The target was the mce-associated protein Mas1a from an unclassified Dietzia, possibly a single domain of it: QRQLVEVRSDHREDELRRSAAEDATRLVVQLASYDHADVDANIEAVVAESTPEFADRYREVSEGLRELLANGQGTSTGTVTHAGVQSVDTERAVVLVFLDQEITNVTVPEGRVDASRMVVTLVRGGNRWLLDSAELA

The starting design was an 84-residue minibinder: SLSAKELKKRIEDILDSATDAKSAKEAFKEVLKMFKEALKELLDDDDDDDDDDDDDELSYSSLQRLWRETMSKMMKLFDKYHKR

Computed backbone of the complex, before any changes:
């Protein structure tokens, strides 16, 4: 009976770690991928999977992105090359993410790739991870 | 006629001057205005020589990179002064 509890606990921690890495990867790709024709949909998709505090800040700062993309027909496509879970428990996860962004606009139609690193903090909300912070490192 | 480096420095100075939630919001408005003005200058330039290898030159690519960095700094600033 004690072995069954330990196996179940180990399985839960493995699931939390896996889902944190998967969710952080998807959210970073969402944060880093936008198109001038679809920027509002991108913003809402990020907000929908964020804590209220992050969502409020993100909506406010995204106004500049709207303006930039609308005038320059800009796009960005994000690809996560590596992700590592620094820490995870039932309430919180910290994930380190290596991100490539291919940026295009009217002046660079062939694209240019920028590499960056992000530290992503997720908090548990019910049965899913919510984005609480995403910082360039 | 600002370079990307000069624009970045001005943005950092504006954000560093914030000391509370109200001044952080004012700093954001000023930064957004500077981005709009820089973008307008780019769109008005008929000689579109985009050298993306020179981070000091103002280009669409350098503005997009700078905006990403600036959003990260603004998110940190709001978090610092946000009451939960």
């Amino acid at each position: 009976q004690r072995q069954l509890v330990e196996v179940r606990s180990d399985h839960r921690e493995d699931e939390l770690r896996r889902s944190a890495a998967e969710d952080a990867t998807r959210l970073v790709v969402q944060l880093a991928s936008y198109d001038h024709a679809d920027v509002d949909a991108n913003i809402e998709a990020v907000v929908a999977e964020s804590t209220p505090e992050f969502a409020d800040r993100y909506r406010e700062v995204s106004e500049g992105l709207r303006e930039l993309l609308a005038n320059g027909q800009g796009t960005s496509t994000g690809t996560v090359t590596h992700a590592g879970v620094q820490s995870v428990d039932t309430e919180r996860a910290v994930v380190l993410v290596f991100l490539d962004q291919e940026i295009t606009n009217v002046t660079v139609p062939e694209g240019r790739v920028d590499a960056s690193r992000m530290v992503v903090t997720l908090v548990r909300g019910g049965n899913r991870w919510l984005l609480d912070s995403a910082e360039l490192a | 006629s600002l370079s990307a480096k000069e624009l970045k420095k001005r943005i950092e100075d504006i954000l560093d001057s914030a000391t509370d939630a109200k001044s952080a919001k004012e700093a954001f408005k000023e930064v957004l205005k500077m981005f709009k003005e820089a973008l307008k200058e780019l769109l008005d330039d008929d000689d579109d020589d985009d050298d993306d290898d020179d981070d000091d030159e103002l280009s669409y690519s350098s503005l997009q990179r700078l905006w990403r960095e600036t959003m990260s700094k603004m998110m940190k600033l709001f978090d610092k002064y946000h009451k939960r």

The binder's second and third helices lay against a helical stretch of the target, from Phe54 to Gly72. The third also reached strands bearing the target's Gln101 and Leu136, and a loop around its Thr107. All structures and effects on binding described here came from computation, not experiment.

## Design 1: L39H, R65K, F78V

Introducing L39H, R65K and F78V sharply decreased predicted affinity. In the starting binder, Leu39 had rested on target Leu68 and Asn71, Arg65 had formed a salt bridge with target Asp114, and Phe78 had leaned on target Arg57. The variant could not be placed reliably on the target, so the damage could not be traced. The starting design remained the parent sequence.

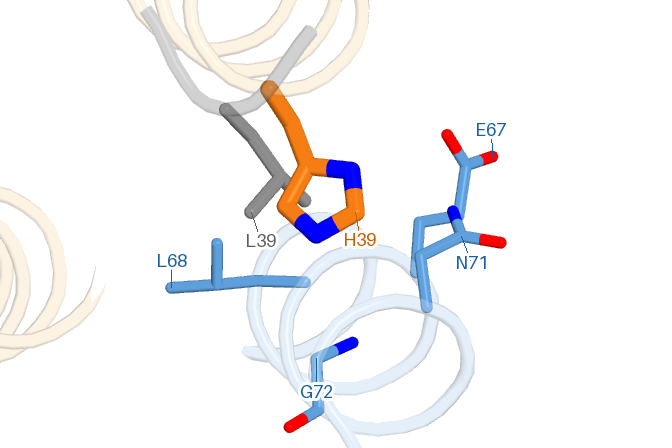
L39H near target Glu67, Leu68 and Asn71, with the old side chain gray, the new one orange and target residues blue. Dashes in these pictures mark polar contacts in a single prediction; only those that persist from model to model count as bonds in the text.

## Design 2: R68F

After R68F, the binder was predicted to bind tighter. Arg68, on its third helix, had hydrogen-bonded to target Gln101 and touched Leu136. Phenylalanine gave up the hydrogen bond but kept both neighbors and added target Ala32, Leu99 and Met118. This largely greasy pocket probably suited an aromatic ring better than a charged group, which is costly to strip of water. R68F entered the parent sequence.

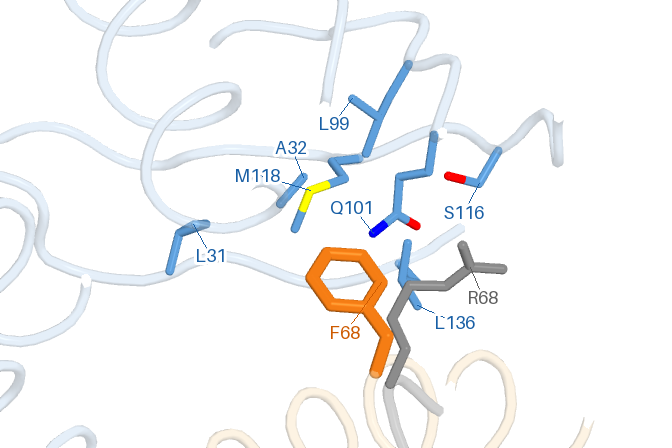
R68F among target Ala32, Leu99, Gln101, Met118 and Leu136.

## Design 3: F28Q, M75K

F28Q and M75K rendered the binder far less potent in the prediction, and both were discarded. The binder's Phe28 had covered target Val61, while its Met75 had nestled among target Phe54, Arg57, Tyr58 and Val61. No dependable complex emerged. Putting polar groups against that mostly nonpolar surface, including a positive charge beside Arg57, was a plausible cause.

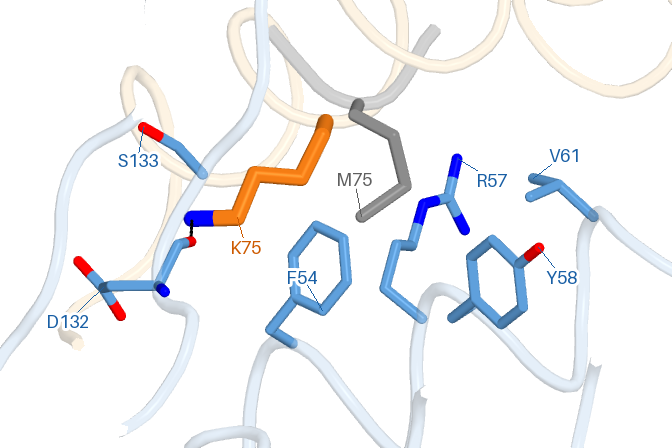
M75K beside target Phe54, Arg57, Tyr58 and Val61.

## Design 4: Q64I

For Q64I, computed binding was on a par with the parent sequence. The binder's Gln64 had hydrogen-bonded to target Asn105 and the backbone of Thr75. Isoleucine could do neither, but lay against target Leu68 and Ile103 as the binder shifted position. New nonpolar contact may have offset the lost bonds. Gln64 stayed.

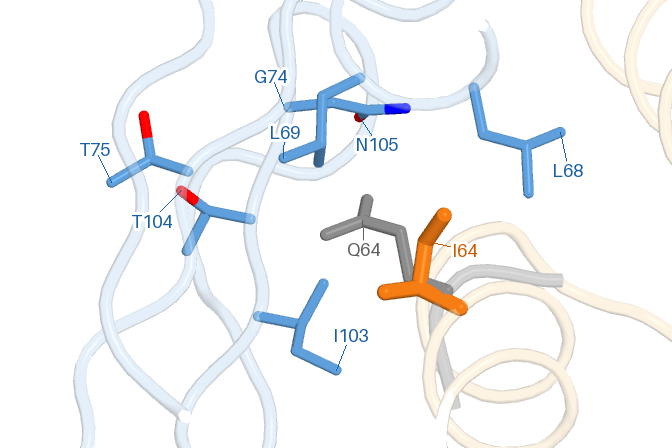
Q64I near target Leu68, Thr75, Ile103 and Asn105.

## Design 5: S72L

S72L was expected to make binding stronger. Ser72, one turn beyond Phe68 in the binder, had hydrogen-bonded to the backbone of target Leu136. Leucine lost that bond and kept the contact with Leu136, presumably burying more nonpolar surface. The mutation was carried forward, and in later models it also reached target Met118 and Ala134.

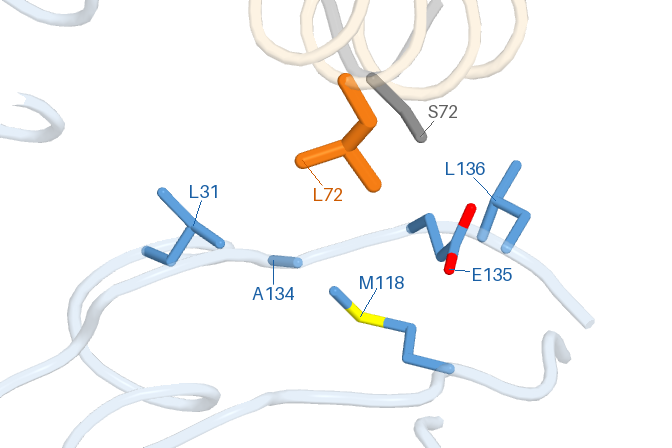
S72L near target Met118, Ala134 and Leu136.

## Design 6: K25N, F28L

K25N and F28L, both on the second helix, seemed to help predicted binding and were kept. Binder position 25 lost a salt bridge to target Glu60 and found no steady replacement in this model. Leu28 still covered target Val61 and also touched Glu60. Farther away, the binder's Asp55 gained a salt bridge to target Arg112, while its Lys36 lost one to Glu67. These mixed changes offered no clear explanation.

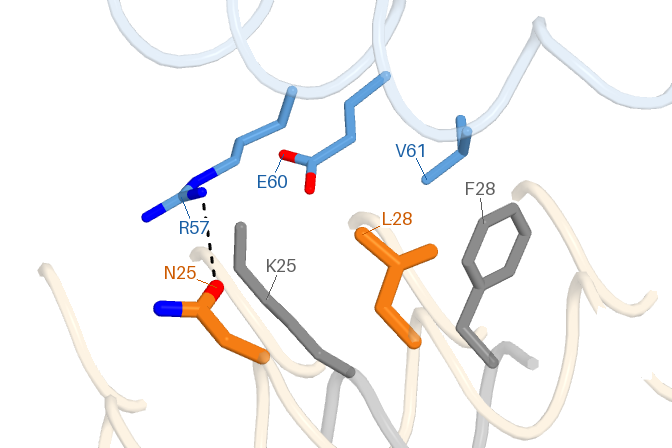
F28L and K25N facing target Arg57, Glu60 and Val61.

## Design 7: L32Q

Introducing L32Q left predicted affinity essentially unchanged. The binder's Leu32 had only grazed target Glu60 and Val61, and glutamine made a hydrogen bond to the Glu60 backbone. At such a peripheral spot, that bond may have been worth little more than one to water. The parent sequence kept Leu32.

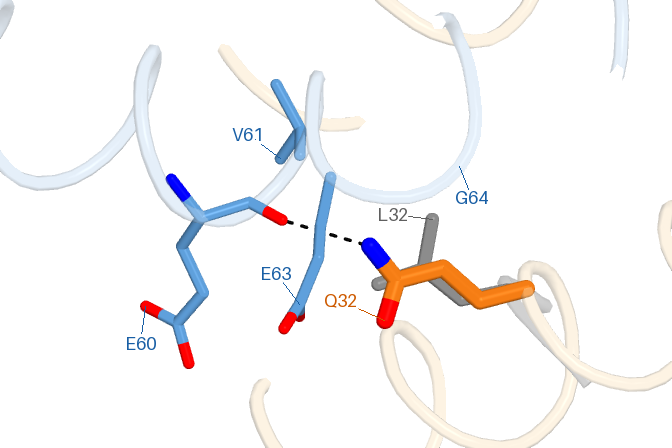
L32Q beside target Glu60 and Val61.

## Design 8: D50T, F68Q

After D50T and F68Q, the binder was predicted to bind more loosely, and neither was kept. Position 50, in a binder loop, had no lasting target contact either way. Gln68 restored a hydrogen bond to target Gln101 but gave up the ring's packing against Leu31, Ala32, Leu99 and Met118. That trade was the likelier cause, echoing the comparison with arginine.

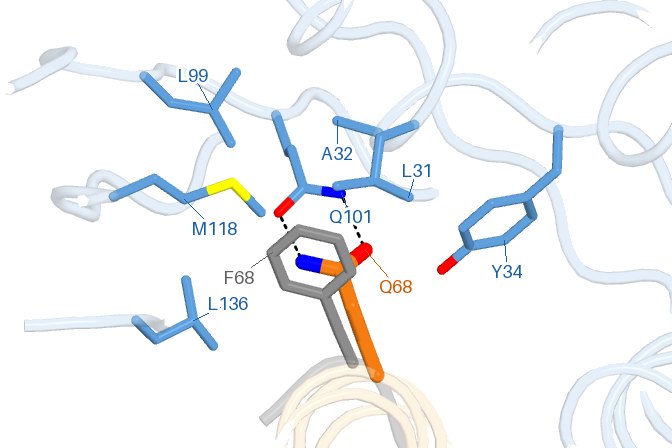
F68Q among target Leu31, Ala32, Leu99, Gln101 and Met118.

## Design 9: S61D, D79K

S61D and D79K made the modelled binder more potent, and both joined the parent sequence. Like the serine before it, Asp61 hydrogen-bonded to target Asn105, but it added a salt bridge to Arg112, contact with Val108 and a backbone hydrogen bond to Thr107. Toward the other end of the helix, Asp79 had lacked a steady partner, whereas Lys79 paired with target Asp132. Each new charge met its opposite, so either or both could have contributed.

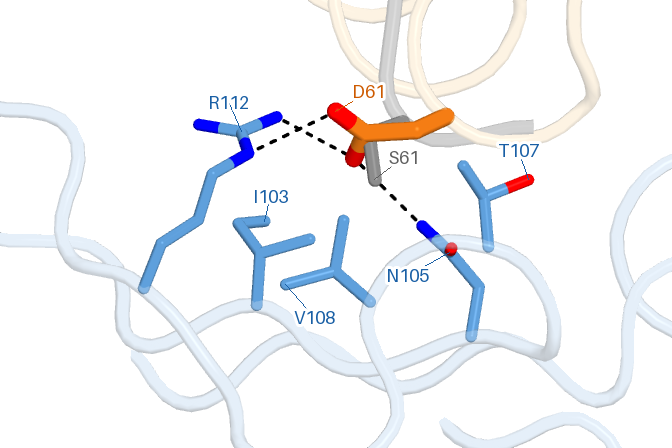
S61D near target Asn105, Thr107, Val108 and Arg112.

## Design 10: L39I, Y60F, M74L

With L39I, Y60F and M74L, the result was a computed gain over the parent sequence, and all were adopted. The binder's Ile39 still met target Glu67, Leu68 and Asn71, and its Leu74 still met Val61. Phe60 retained the tyrosine's contacts with target Asn71, Gly72 and Val106, and added a backbone hydrogen bond to Thr107. The binder's Lys36 also regained its salt bridge to Glu67. These conservative swaps may have refined the fit, though their shares could not be separated.

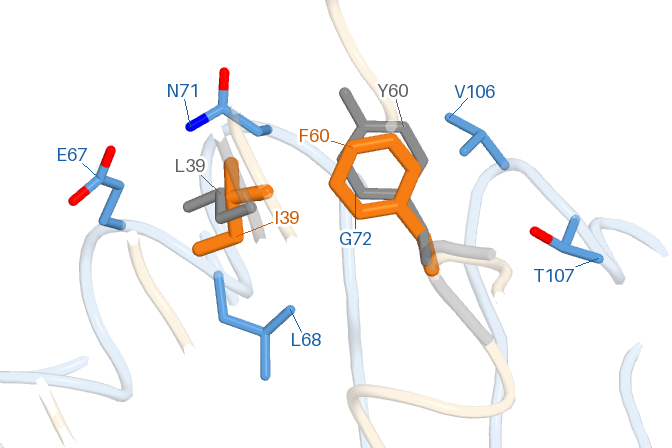
Y60F and L39I near target Glu67, Leu68, Asn71, Gly72, Val106 and Thr107.

## Design 11: W67I, L72Y

There was reason to expect weaker binding from W67I and L72Y, and they were dropped. Ile67 kept the tryptophan's partners, target Leu65 and Leu68, and added Gly64, albeit with a smaller side chain. Tyr72 extended to target Leu31, while the binder's Phe68 lost touch with Leu31 and Leu99. The tyrosine may have crowded its neighbor, or the tryptophan's broad face may have been missed.

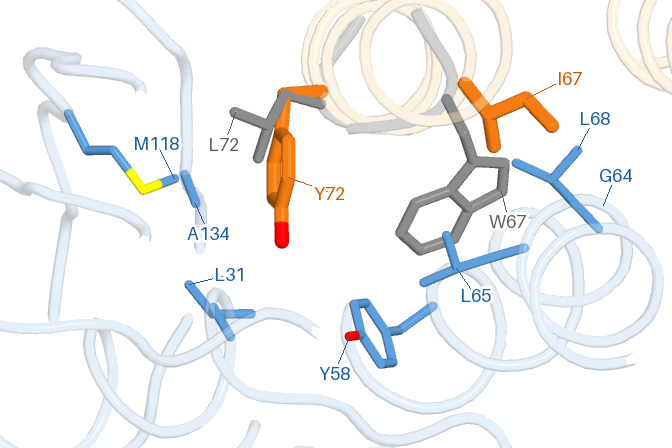
L72Y and W67I near target Leu31, Leu65, Leu68, Met118 and Ala134.

## Design 12: L74F, K76R, F78L

L74F, K76R and F78L appeared to hurt binding in the model and were left behind. Phe74 stayed on target Val61, and Arg76 preserved the lysine's salt bridge to target Glu135. Leu78 kept target Arg57 but, unlike phenylalanine, fell short of Val61. That lost contact was one possible cause, though the other mutations could also have fitted less well.

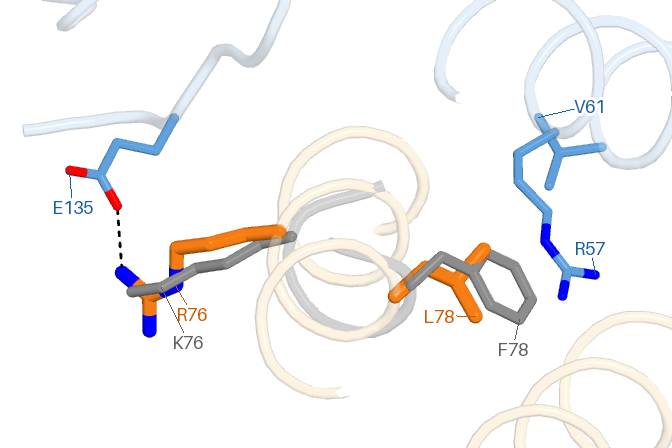
F78L and K76R near target Arg57, Val61 and Glu135.

## Design 13: F68L, M75T

Introducing F68L and M75T lowered predicted affinity, so the parent sequence stood. The binder's Leu68 merely brushed the pocket that phenylalanine had filled. Its Thr75 retained target Phe54 and Arg57 but lost methionine's reach to Tyr58 and Val61. Both smaller side chains probably left space unfilled, suggesting that size mattered along with hydrophobicity.

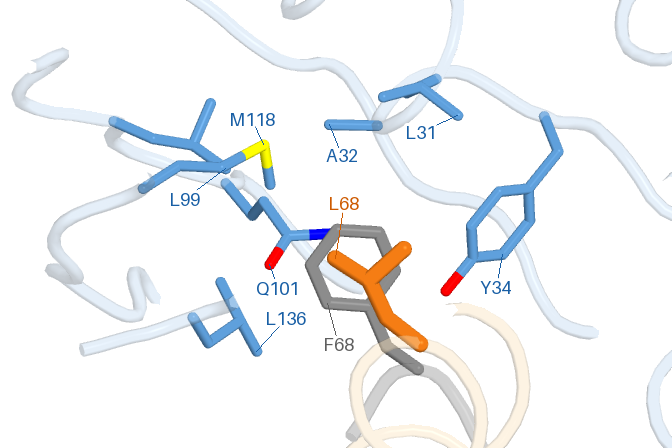
F68L among target Leu31, Leu99, Gln101, Met118 and Leu136.

## Design 14: F60D, W67Y, H82Y

After F60D, W67Y and H82Y, the binder was expected to bind as before. Asp60 kept the ring's neighbors and hydrogen-bonded to target Asn71, but lost the backbone bond to Thr107. Tyr67 held on to target Leu65 and Leu68 and added Tyr34 and Leu69. Binder position 82 went from grazing target Glu53 to having no steady contact. Gains and losses may have cancelled, and none of the mutations was retained.

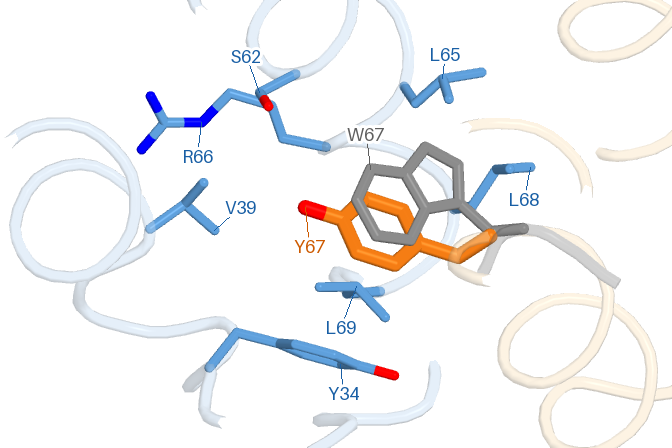
W67Y near target Tyr34, Leu65, Leu68 and Leu69.

## Design 15: L32W

L32W rendered the binder neither more nor less potent by prediction, and was not adopted. Like leucine, tryptophan only skimmed the target helix around Glu60, Val61 and Gly64, now brushing Glu63 too. Together with L32Q, this suggested an edge position indifferent to both bulk and polarity.

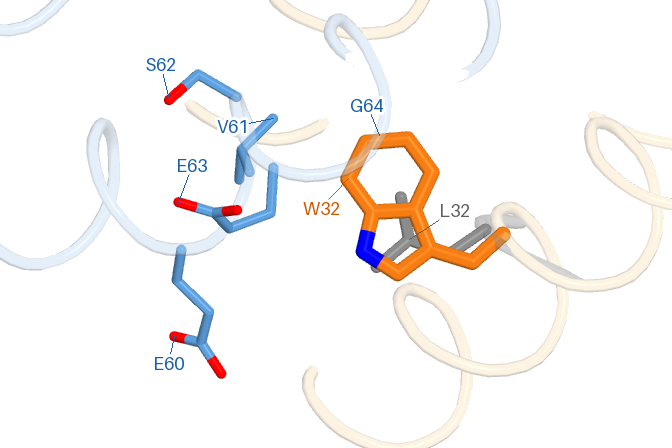
L32W alongside target Glu60, Val61, Glu63 and Gly64.

## Design 16: L43Q, L72I, H82S

For L43Q, L72I and H82S, modelled binding roughly matched the parent sequence, which was retained. Gln43 added a hydrogen bond to target Asn71, which leucine had simply touched. Ile72 kept target Met118, Ala134 and Leu136 and added Glu135, while Ser82 remained as marginal as histidine. A similarly sized aliphatic side chain apparently served at binder position 72.

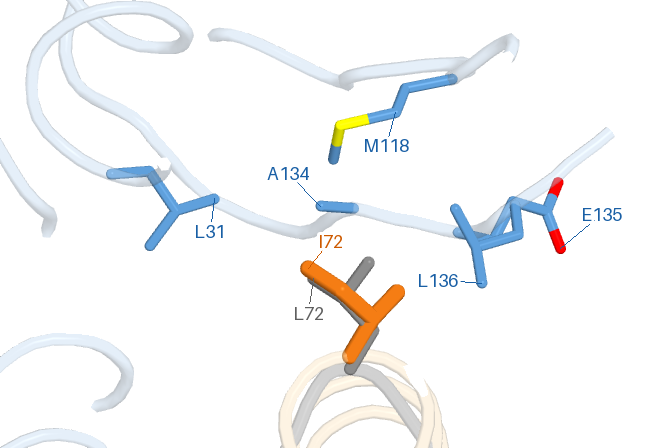
L72I near target Met118, Ala134, Glu135 and Leu136.

## Design 17: S59N, K83N

S59N and K83N were expected to make binding neither stronger nor weaker, and were set aside. Both sat outside the binder's helices. Asn59 touched target Thr107 as serine had, and position 83 had no persistent partner before or after, so there was probably little to gain.

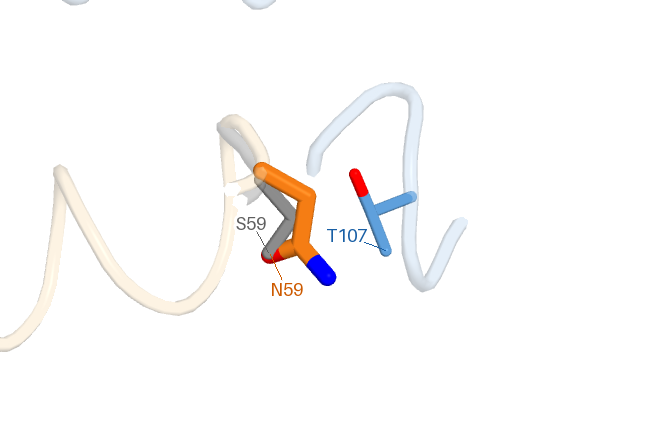
S59N next to target Thr107.

## Design 18: D61F, F68Y, E69K

D61F, F68Y and E69K together seemed not to matter for predicted binding, and were not kept. Phe61 gave up the aspartate's hydrogen bonds and salt bridge but lay against target Ile103, Thr107, Val108 and Arg112. Tyr68 reproduced the phenylalanine's pocket contacts. Lys69 touched target Leu136 as glutamate had, and added a salt bridge to Asp114, which may have offset losses at binder position 61.

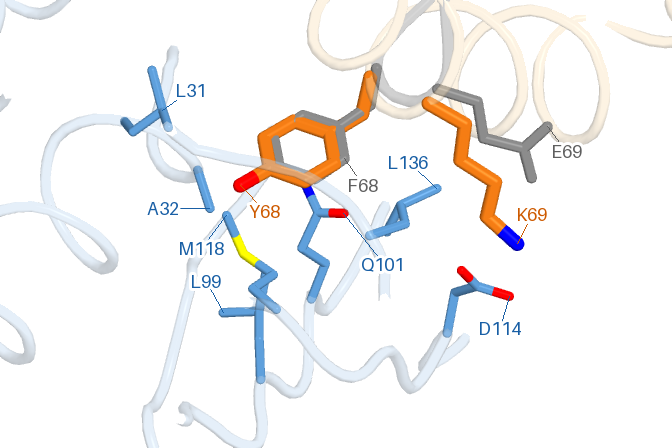
F68Y and E69K near target Leu31, Leu99, Gln101, Asp114, Met118 and Leu136.

## What the predictions favored

The best sequence was design 10, carrying K25N, F28L, L39I, Y60F, S61D, R68F, S72L, M74L and D79K. It had a confidently modelled interface and was predicted to bind far better than the start: SLSAKELKKRIEDILDSATDAKSANEALKEVLKMFKEAIKELLDDDDDDDDDDDDDELSFDSLQRLWFETMLKLMKLFKKYHKR

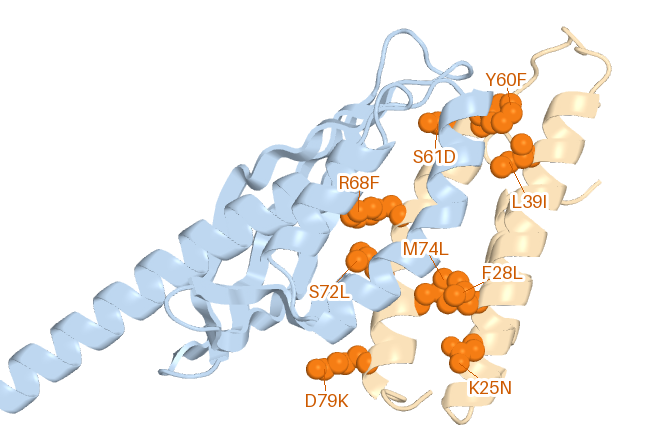
The final complex, with the target pale blue, the binder pale orange and side chains that differ from the start as orange spheres.

The predictions favored a hydrophobic face on the binder's third helix, with the clearest evidence at positions 68 and 72. Position 68 wanted an aromatic ring in the pocket formed by target Leu31, Ala32, Leu99 and Met118, and position 72 a mid-sized aliphatic group against target Leu136. Combined mutations further suggested keeping an aromatic at binder position 67, long nonpolar Met75 against target Phe54 and Tyr58, and Phe78 by target Val61. On the second helix, Leu28 and Ile39 supplied nonpolar support.

Around that core, the models favored complementary charges: binder Asp61 with target Arg112, Lys76 with Glu135, and Lys79 with Asp132, although a variant with Phe61 held level. Binder positions 32, 59, 82 and 83 appeared tolerant. The changes to avoid, mostly judged in combination, were polar or smaller side chains at binder positions 68 and 75, trimming the rings at 67 and 78, and extra bulk at 72.